Nanobody variants against a Vibrionales HTH cro/C1-type protein

The target is an HTH cro/C1-type domain-containing protein from Vibrionales.

Target sequence: MLMSQEPIVIALIERRKLGNWSQEKLAASAGMSLKTYQRIERGEADIKMSQYRSITRTLKVTDLDVVLDVVGASEAAAEDVAAASRLLTSEERMLLIKLILSVKKQK

Starting nanobody, numbered sequentially rather than by an antibody scheme: EVQLLESGGGEVQPGGSLRLSCAASGSLFIFAHLSWYRQAPGKQREWVSTIYALGETYYAESVKGRFTISRDNAKNTLYLQMSSLRAEDTAVYYCARLKFDDSSPDGGSHYWGQGTLVTVKP

The two are predicted to dock like this:
Amino acid sequence: MLMSQEPIVIALIERRKLGNWSQEKLAASAGMSLKTYQRIERGEADIKMSQYRSITRTLKVTDLDVVLDVVGASEAAAEDVAAASRLLTSEERMLLIKLILSVKKQK
Amino acid sequence: EVQLLESGGGEVQPGGSLRLSCAASGSLFIFAHLSWYRQAPGKQREWVSTIYALGETYYAESVKGRFTISRDNAKNTLYLQMSSLRAEDTAVYYCARLKFDDSSPDGGSHYWGQGTLVTVKP
């Protein structure tokens, strides 16, 4: 039985796949063993911030990209969005707030 | 609830063009990770193209240079502009929106439309 993965990790998995990165190539470029990387993707190990940074740098995605992926997965729980938003700078959080407000005004 | 409805499919000659549309409902469309997939008869569903919330686009090698994905957030609509169509592009085309689902082996699944048939005459 698979345990829940962190929404941040789910977003990274999708970005890896669409960027044509194998787990092996991504793990190597991010400075970790294939086995370690696979455990993170399967939810068997927590991702460390240093690992997260290496992965996002390798994939050339920003923290804002990751947060928007989490928000856009329409069933994301409020606590998951809040946890992901801690990756953002004050400016990025303001941008996210502006985007959310623009959606509400379109109602 | 997220609902996706494709349109714009039809028959076309080789070398022709079509534009597919996907009308989407559900909240937070402007943040959505949106994709097109296709399935030819007797084959597995294959990924075609993806567009992210900030406009980054990705394409399968088989369609790169011929297809263009785009989105109109004001109309909650995803598009696929197809040109230089070939017989091997014949398939049912599906609109998809990423859904985080922790019961999936890879941690994600999609909301799917019903599909629209594209037939490129031989």

All structures and binding effects here are computed predictions that only experiments could confirm.

What does the swap L54W, in the nanobody's CDR2, do to the starting design?

Result: The mutant is far less likely to bind, by the model. Leu54 rests against the target's helical Leu68, whereas the tryptophan version cannot be placed reliably on the target. Both side chains are hydrophobic, so the likely trouble is the size and shape of the indole ring. The starting sequence remains the working design.

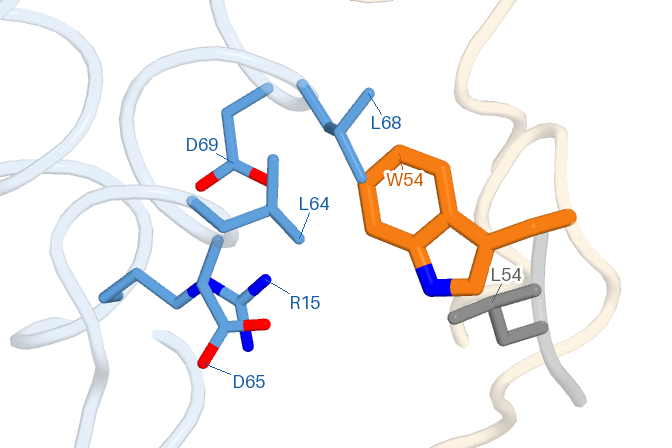
L54W near target Arg15, Leu64, Asp65, Leu68 and Asp69, with the old side chain gray, the new one orange and target residues blue. Only one of the repeated predictions is pictured each time, with dashes for its possible hydrogen bonds; the text goes by what most predictions agree on, which may be fewer bonds.

How does E56Y, two places along CDR2, fare?

Result: The model rates this mutant less likely to bind. Glu56 forms a salt bridge with target Arg15, although it also lies near the like-charged target Asp65. Tyrosine removes both attraction and repulsion and adds a bulky ring. That bulk may fit poorly, but the predicted complex is too uncertain to tell. Glu56 stays.

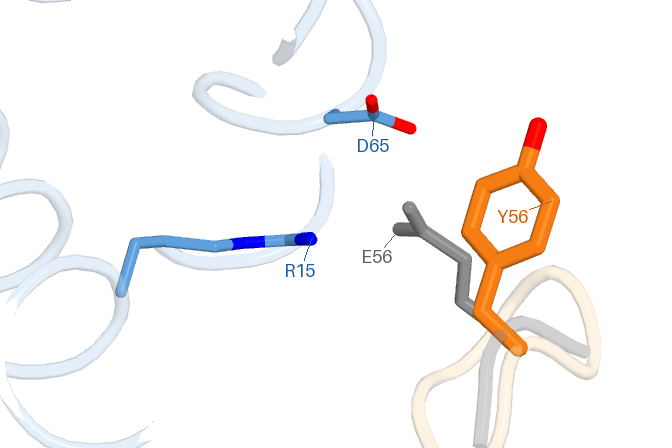
E56Y beside target Arg15 and Asp65.

What follows from D106G in CDR3?

Result: Predicted binding is about as likely as before. Asp106 lies against target Lys17 and forms a salt bridge with it, while glycine only grazes that lysine and target Gln5, Ile13 and Glu41. The ion pair seems to be worth little, as is common where water competes for the charges. The working design is unchanged.

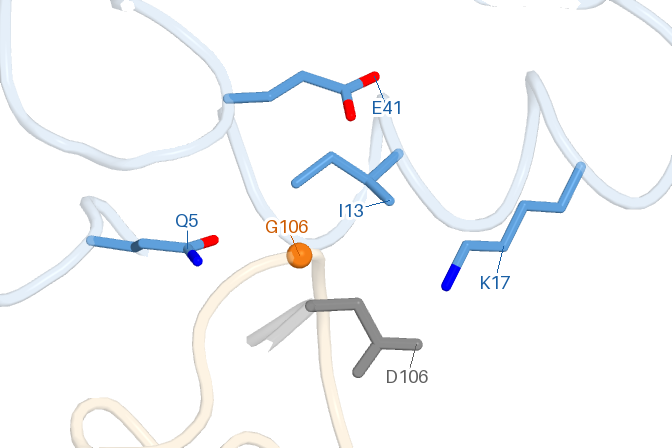
D106G with target Gln5, Ile13, Lys17 and Glu41.

And if the same position takes a small polar residue, with D106S?

Result: Again the model sees no real difference. Serine gives up the salt bridge and makes only faint contact with target Ile13 and Lys17. Two swaps have now removed the charge at no apparent cost, which suggests that the interface does not depend on it. Serine is not adopted.

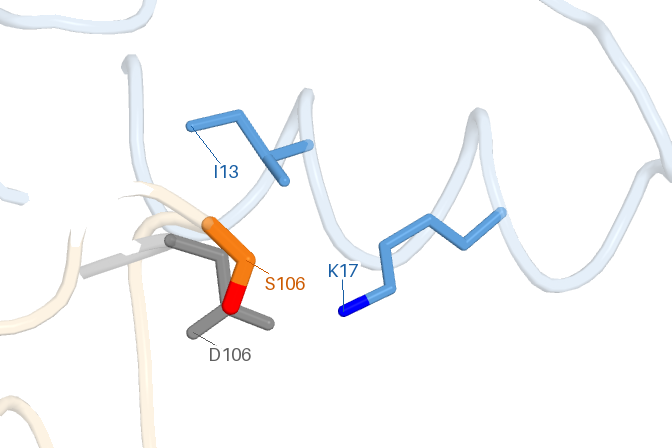
D106S next to target Ile13 and Lys17.

Back in CDR2, what is the effect of L54V?

Result: Binding becomes far less likely, by the model. Valine is shorter than leucine and branches closer to the backbone, so it may fail to reach target Leu68, though there is no dependable structure to confirm this. Taken with the tryptophan mutant, it suggests that hydrophobicity alone is not enough here. Leu54 is retained.

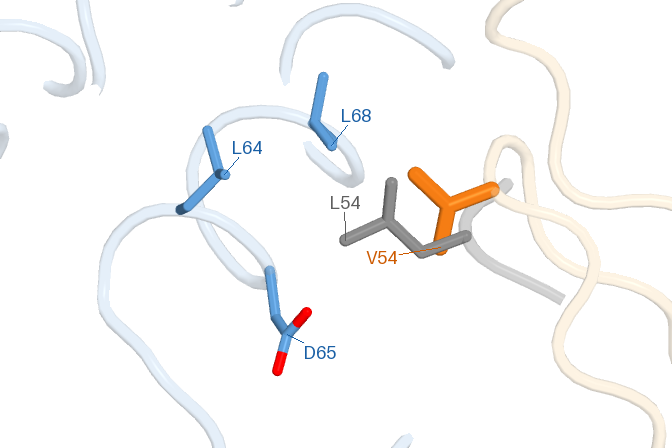
L54V with target Leu64, Asp65 and Leu68.

What happens when Y58W exchanges one aromatic residue for another in CDR2?

Result: This mutant comes out less likely to bind in the prediction. Tyr58 leans on the target's helical Leu18, and with tryptophan the model settles on no clear arrangement. The wider ring may be hard to accommodate, since the nanobody's Trp47, Thr50 and Tyr52 gather around the same leucine. The working design keeps Tyr58.

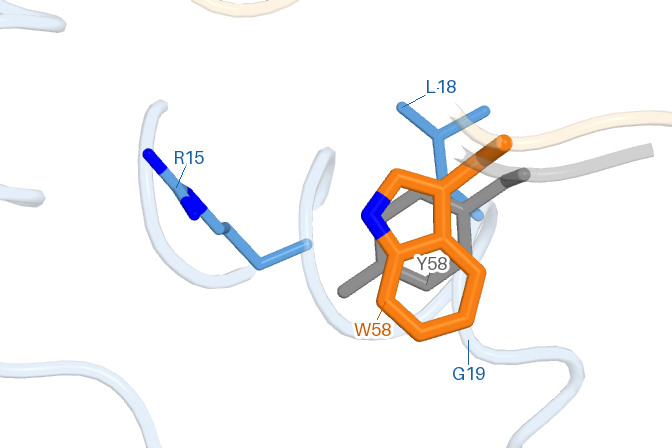
Y58W near target Arg15, Leu18 and Gly19.

How does the design respond to G108I in CDR3?

Result: The mutant is more likely to bind, by the model. Gly108 hardly reaches target Ile10, whereas isoleucine packs against target Ile13 and Glu14. It probably helps by covering nonpolar surface, which even a glutamate offers along its carbon stem. Nanobody Asp106 also gains contact with target Ile13, while nanobody Tyr52 and Asp102 part from target Asp69 and Ser4, respectively. G108I joins the working design.

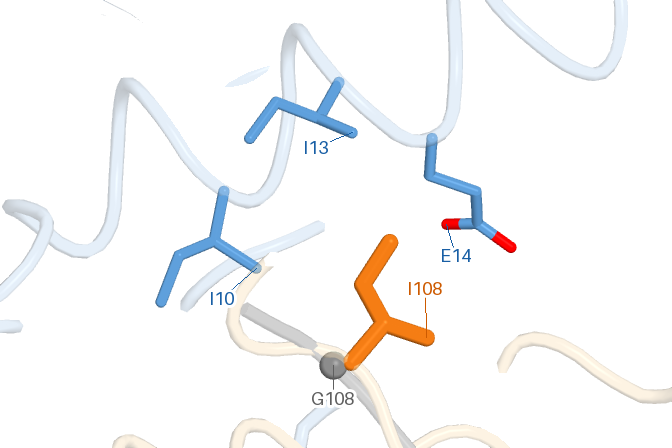
G108I with target Ile10, Ile13 and Glu14.

With Ile108 in place, what does the charge reversal D106R do?

Result: The modelled likelihood of binding stays about level. Asp106 touches target Ile13 and pairs with target Lys17, while arginine brings a positive charge near that lysine. Elsewhere, nanobody Leu98, Phe100 and Pro105 lose some contact, and Tyr52 regains target Asp69. Tolerance of even a reversed charge suggests a peripheral position with room to move. The swap is set aside.

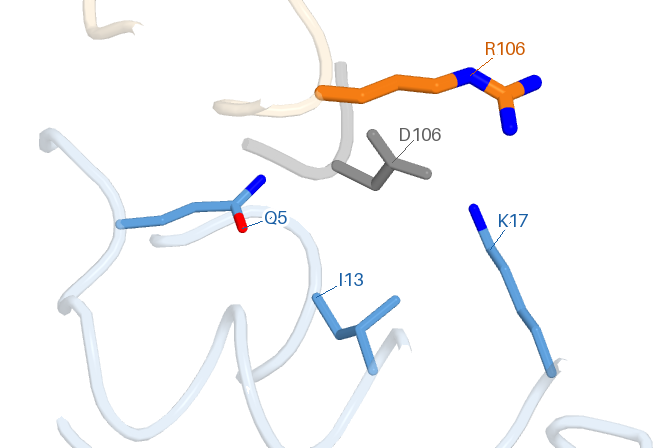
D106R near target Gln5, Ile13 and Lys17.

What comes of E56T in CDR2?

Result: By the model, binding is more likely. The salt bridge from Glu56 to target Arg15 disappears, and threonine makes no lasting contact of its own. Its CDR2 neighbours gain instead: Tyr52 meets target Asp69, Ala53 meets target Leu68, and Leu54 reaches target Leu64. Against this, nanobody His33 loses its hydrogen bond and packing with target Asp69, and nanobody Phe100 leaves target Ala11. Since tyrosine also removes the charge yet fares worse, threonine's compact size may be what lets the loop settle. The working design now carries E56T and G108I.

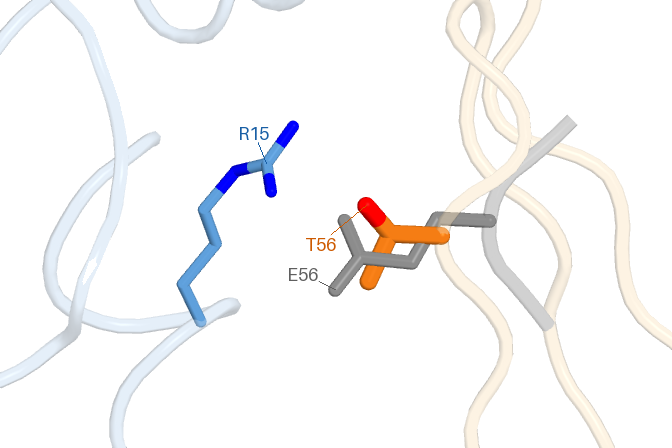
E56T beside target Arg15.

How does F100E, in CDR3, compare with that design?

Result: It is far less likely to bind, according to the model. Phe100 sits among target Pro7, Ile10, Val70, Ala73 and Ser74, bridging two helical stretches, and its backbone hydrogen-bonds to that of Ala73. The glutamate mutant yields no trustworthy complex. Presumably a carboxylate cannot replace the ring's packing and is costly to bury in such a nonpolar site. The swap is dropped.

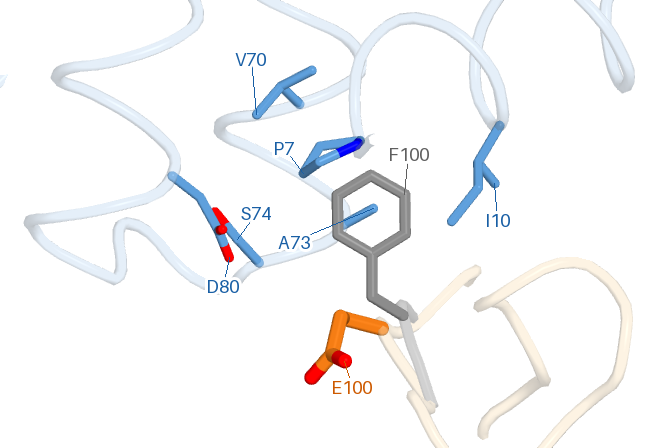
F100E laid onto the earlier design's pose, with target Pro7, Ile10, Val70, Ala73 and Ser74.

What does L54Y do, now that CDR2 contains Thr56?

Result: The model makes this mutant far less likely to bind. Leu54 touches both Leu64 and Leu68 of the target, but tyrosine keeps only Leu68. Nanobody Ala53 and Tyr58 also lose contact with target Leu68 and Gly19, respectively, and gains at nanobody His33 and Leu98 evidently do not compensate. Tryptophan, valine and tyrosine all fare badly, which points to a site that suits leucine's particular shape. Leu54 stays.

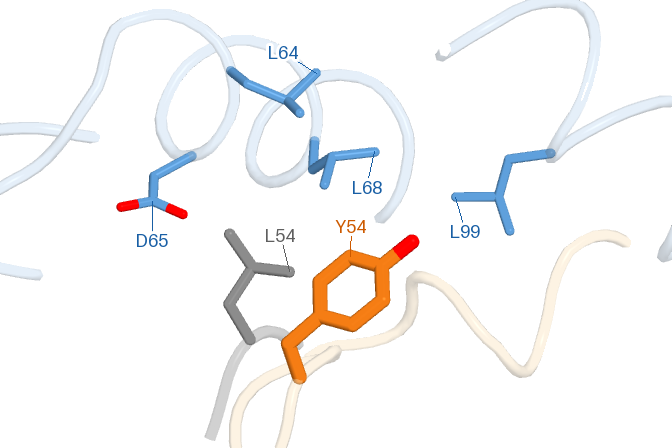
L54Y with target Leu64, Asp65, Leu68 and Leu99.

At the base of CDR3, what is the effect of R97N?

Result: The predicted chance of binding falls sharply. Arg97 hydrogen-bonds to the backbone of target Gly72, and the asparagine mutant has no well-defined position on the target. Asparagine can also donate hydrogen bonds, but it may be too short to make this one or to support the loop as arginine does. Arg97 is kept.

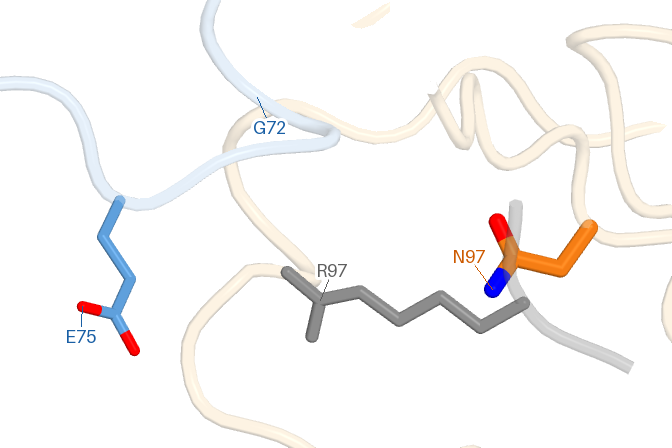
R97N near target Gly72 and Glu75.

Turning to CDR1, how does L28M fare?

Result: The mutant is about as likely to bind as the working design, by the model. Leu28 lies against target Glu75, Ala76 and Val103, whereas methionine merely brushes target Ile100 and Lys104. The contacts do not explain why losing that packing costs so little. Leu28 remains.

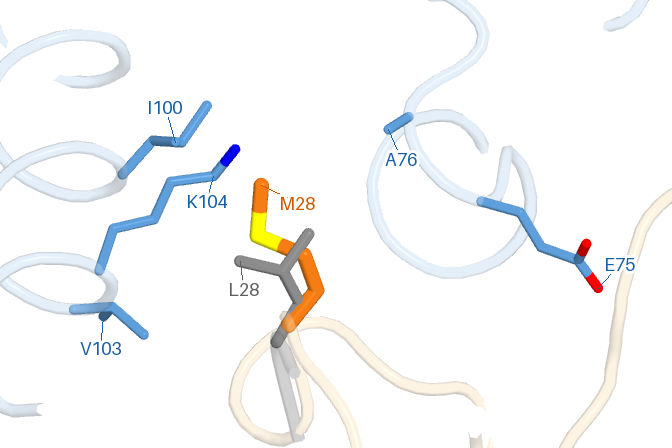
L28M with target Glu75, Ala76, Ile100, Val103 and Lys104.

What happens when F31I in CDR1 is combined with R97K and L98K in CDR3?

Result: Together they leave the nanobody less likely to bind in the model. Phe31 covers a hydrophobic patch formed by target Leu68, Val71, Leu99 and Ile100, while isoleucine reaches only target Gly72 and Leu99. Lys97 lacks arginine's hydrogen bond to target Gly72, and Lys98, like the leucine before it, makes little contact. Nanobody His33 gains some packing, and Leu28 and Ala53 lose some. The less covered patch and the missing hydrogen bond are plausible causes, but no single swap can be blamed. None is carried forward.

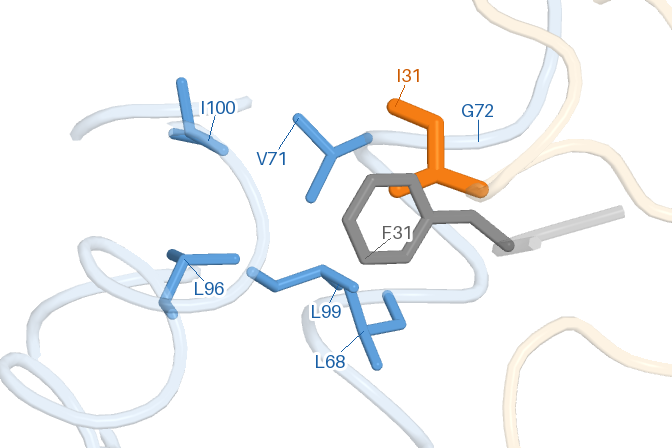
F31I among target Leu68, Val71, Gly72, Leu96, Leu99 and Ile100.

What does shortening a CDR1 side chain with I30V do?

Result: The model finds binding neither clearly more nor less likely. Isoleucine and valine both rest on target Val103, so the extra carbon appears dispensable. The working design keeps Ile30.

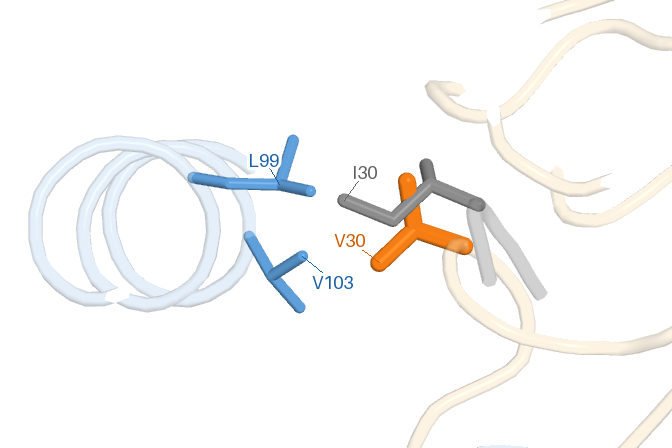
I30V beside target Leu99 and Val103.

How do Y52I in CDR2 and F100G and Y111F in CDR3 perform as a set?

Result: This mutant is far less likely to bind, by the model. In the working design, Tyr52 contacts target Arg15, Leu18 and Asp69, Phe100 fills the site around target Ile10 and Val70, and Tyr111 hydrogen-bonds to target Glu75. The swaps remove the first two rings and the hydroxyl of the third, and no reliable complex emerges. Emptying the Phe100 site could well hurt, in keeping with F100E, but the effects cannot be separated. All three swaps are discarded.

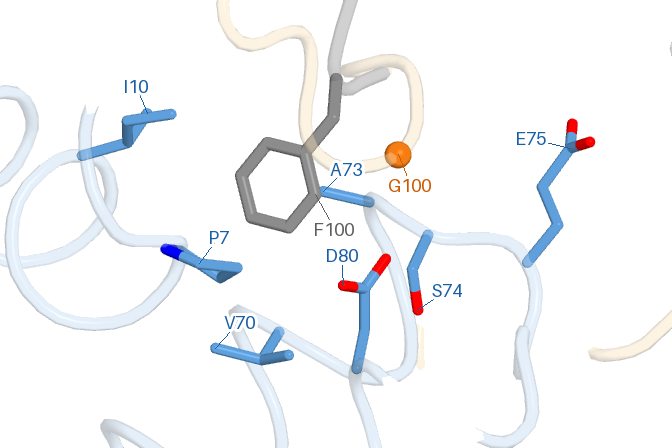
F100G laid onto the earlier design's pose, with target Pro7, Ile10, Val70, Ala73, Ser74 and Glu75.

What about H33I in CDR1 together with F100Y and D106G in CDR3?

Result: The model judges this combination more likely to bind. His33 only skims target Leu18, whereas Ile33 packs against target Asp69. Tyr100 preserves the phenylalanine's packing and backbone hydrogen bond, and adds a hydrogen bond to the backbone of target Pro7. Position 106 has little contact before or after. Nanobody Leu98 gains packing on target Ala73, while Ala53 leaves target Leu68 and Arg97 loses its bond to target Gly72. Since D106G alone is neutral in the starting design, the other two swaps are the likelier contributors, though neither is tested alone. All three enter the working design.

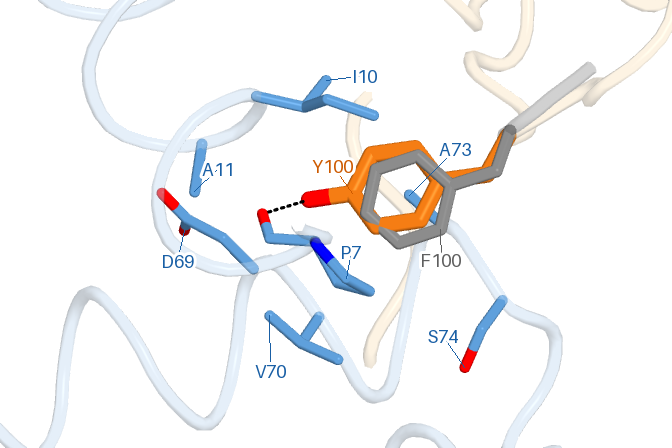
F100Y with target Pro7, Ile10, Ala11, Val70, Ala73 and Ser74.

What is the effect of I108D in CDR3?

Result: Binding is less likely, by the model. Ile108 packs against target Glu14, and aspartate replaces that contact with a negative charge close to the glutamate's own. Among other shifts, nanobody Tyr100 moves its hydrogen bond from the backbone of target Pro7 to that of Ala11. Repulsion and lost packing probably explain the decline, consistent with isoleucine's advantage over glycine. Ile108 stays.

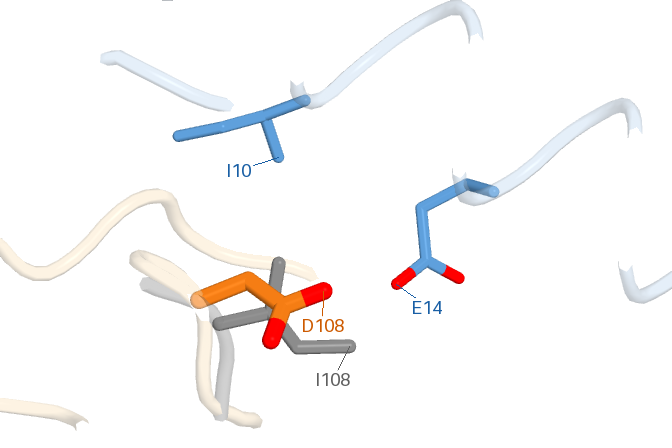
I108D near target Ile10 and Glu14.

The best design of the series carries H33I, E56T, F100Y, D106G and G108I. By the model it is far more likely to bind than the starting nanobody, and its interface is predicted with confidence.

Final sequence: EVQLLESGGGEVQPGGSLRLSCAASGSLFIFAILSWYRQAPGKQREWVSTIYALGTTYYAESVKGRFTISRDNAKNTLYLQMSSLRAEDTAVYYCARLKYDDSSPGGISHYWGQGTLVTVKP

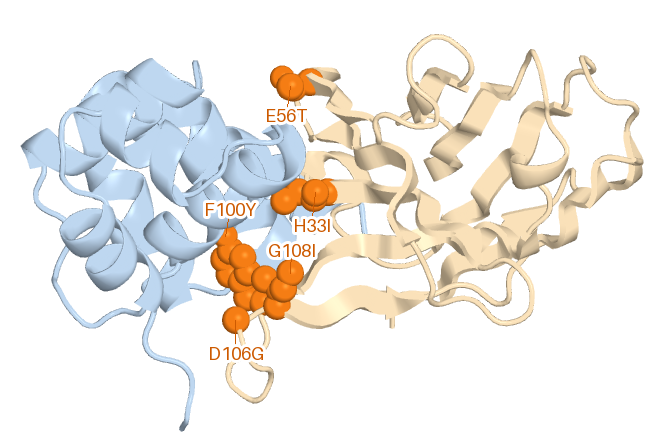
The whole final complex, with the target pale blue, the nanobody pale orange and the side chains that differ from the start as orange spheres.

Against this target, the predictions favor well-fitted nonpolar packing over the salt bridges tested. In CDR3 they favor an aromatic ring at position 100, set among target Pro7, Ile10, Val70 and Ala73, where tyrosine can add a hydrogen bond, and a hydrophobic side chain such as isoleucine at 108, against target Glu14. Acidic residues are best avoided at both. Arginine is strongly preferred to asparagine at 97, although its hydrogen bond is absent from the final complex and the reason remains open.

In CDR2, the model favors leucine at 54 against target Leu64 and Leu68, and heavily penalizes both valine and the larger aromatics tried. It prefers tyrosine to tryptophan at 58, over target Leu18, and compact threonine to glutamate or tyrosine at 56. Nanobody Phe31 on the patch around target Leu99, Tyr52 by target Leu18 and Asp69, and Tyr111 at target Glu75 also look worth keeping, as does Ile33, though these positions are changed only in combinations. Nanobody positions 28 and 30 tolerate the conservative swaps tried, and position 106 appears to need no particular charge.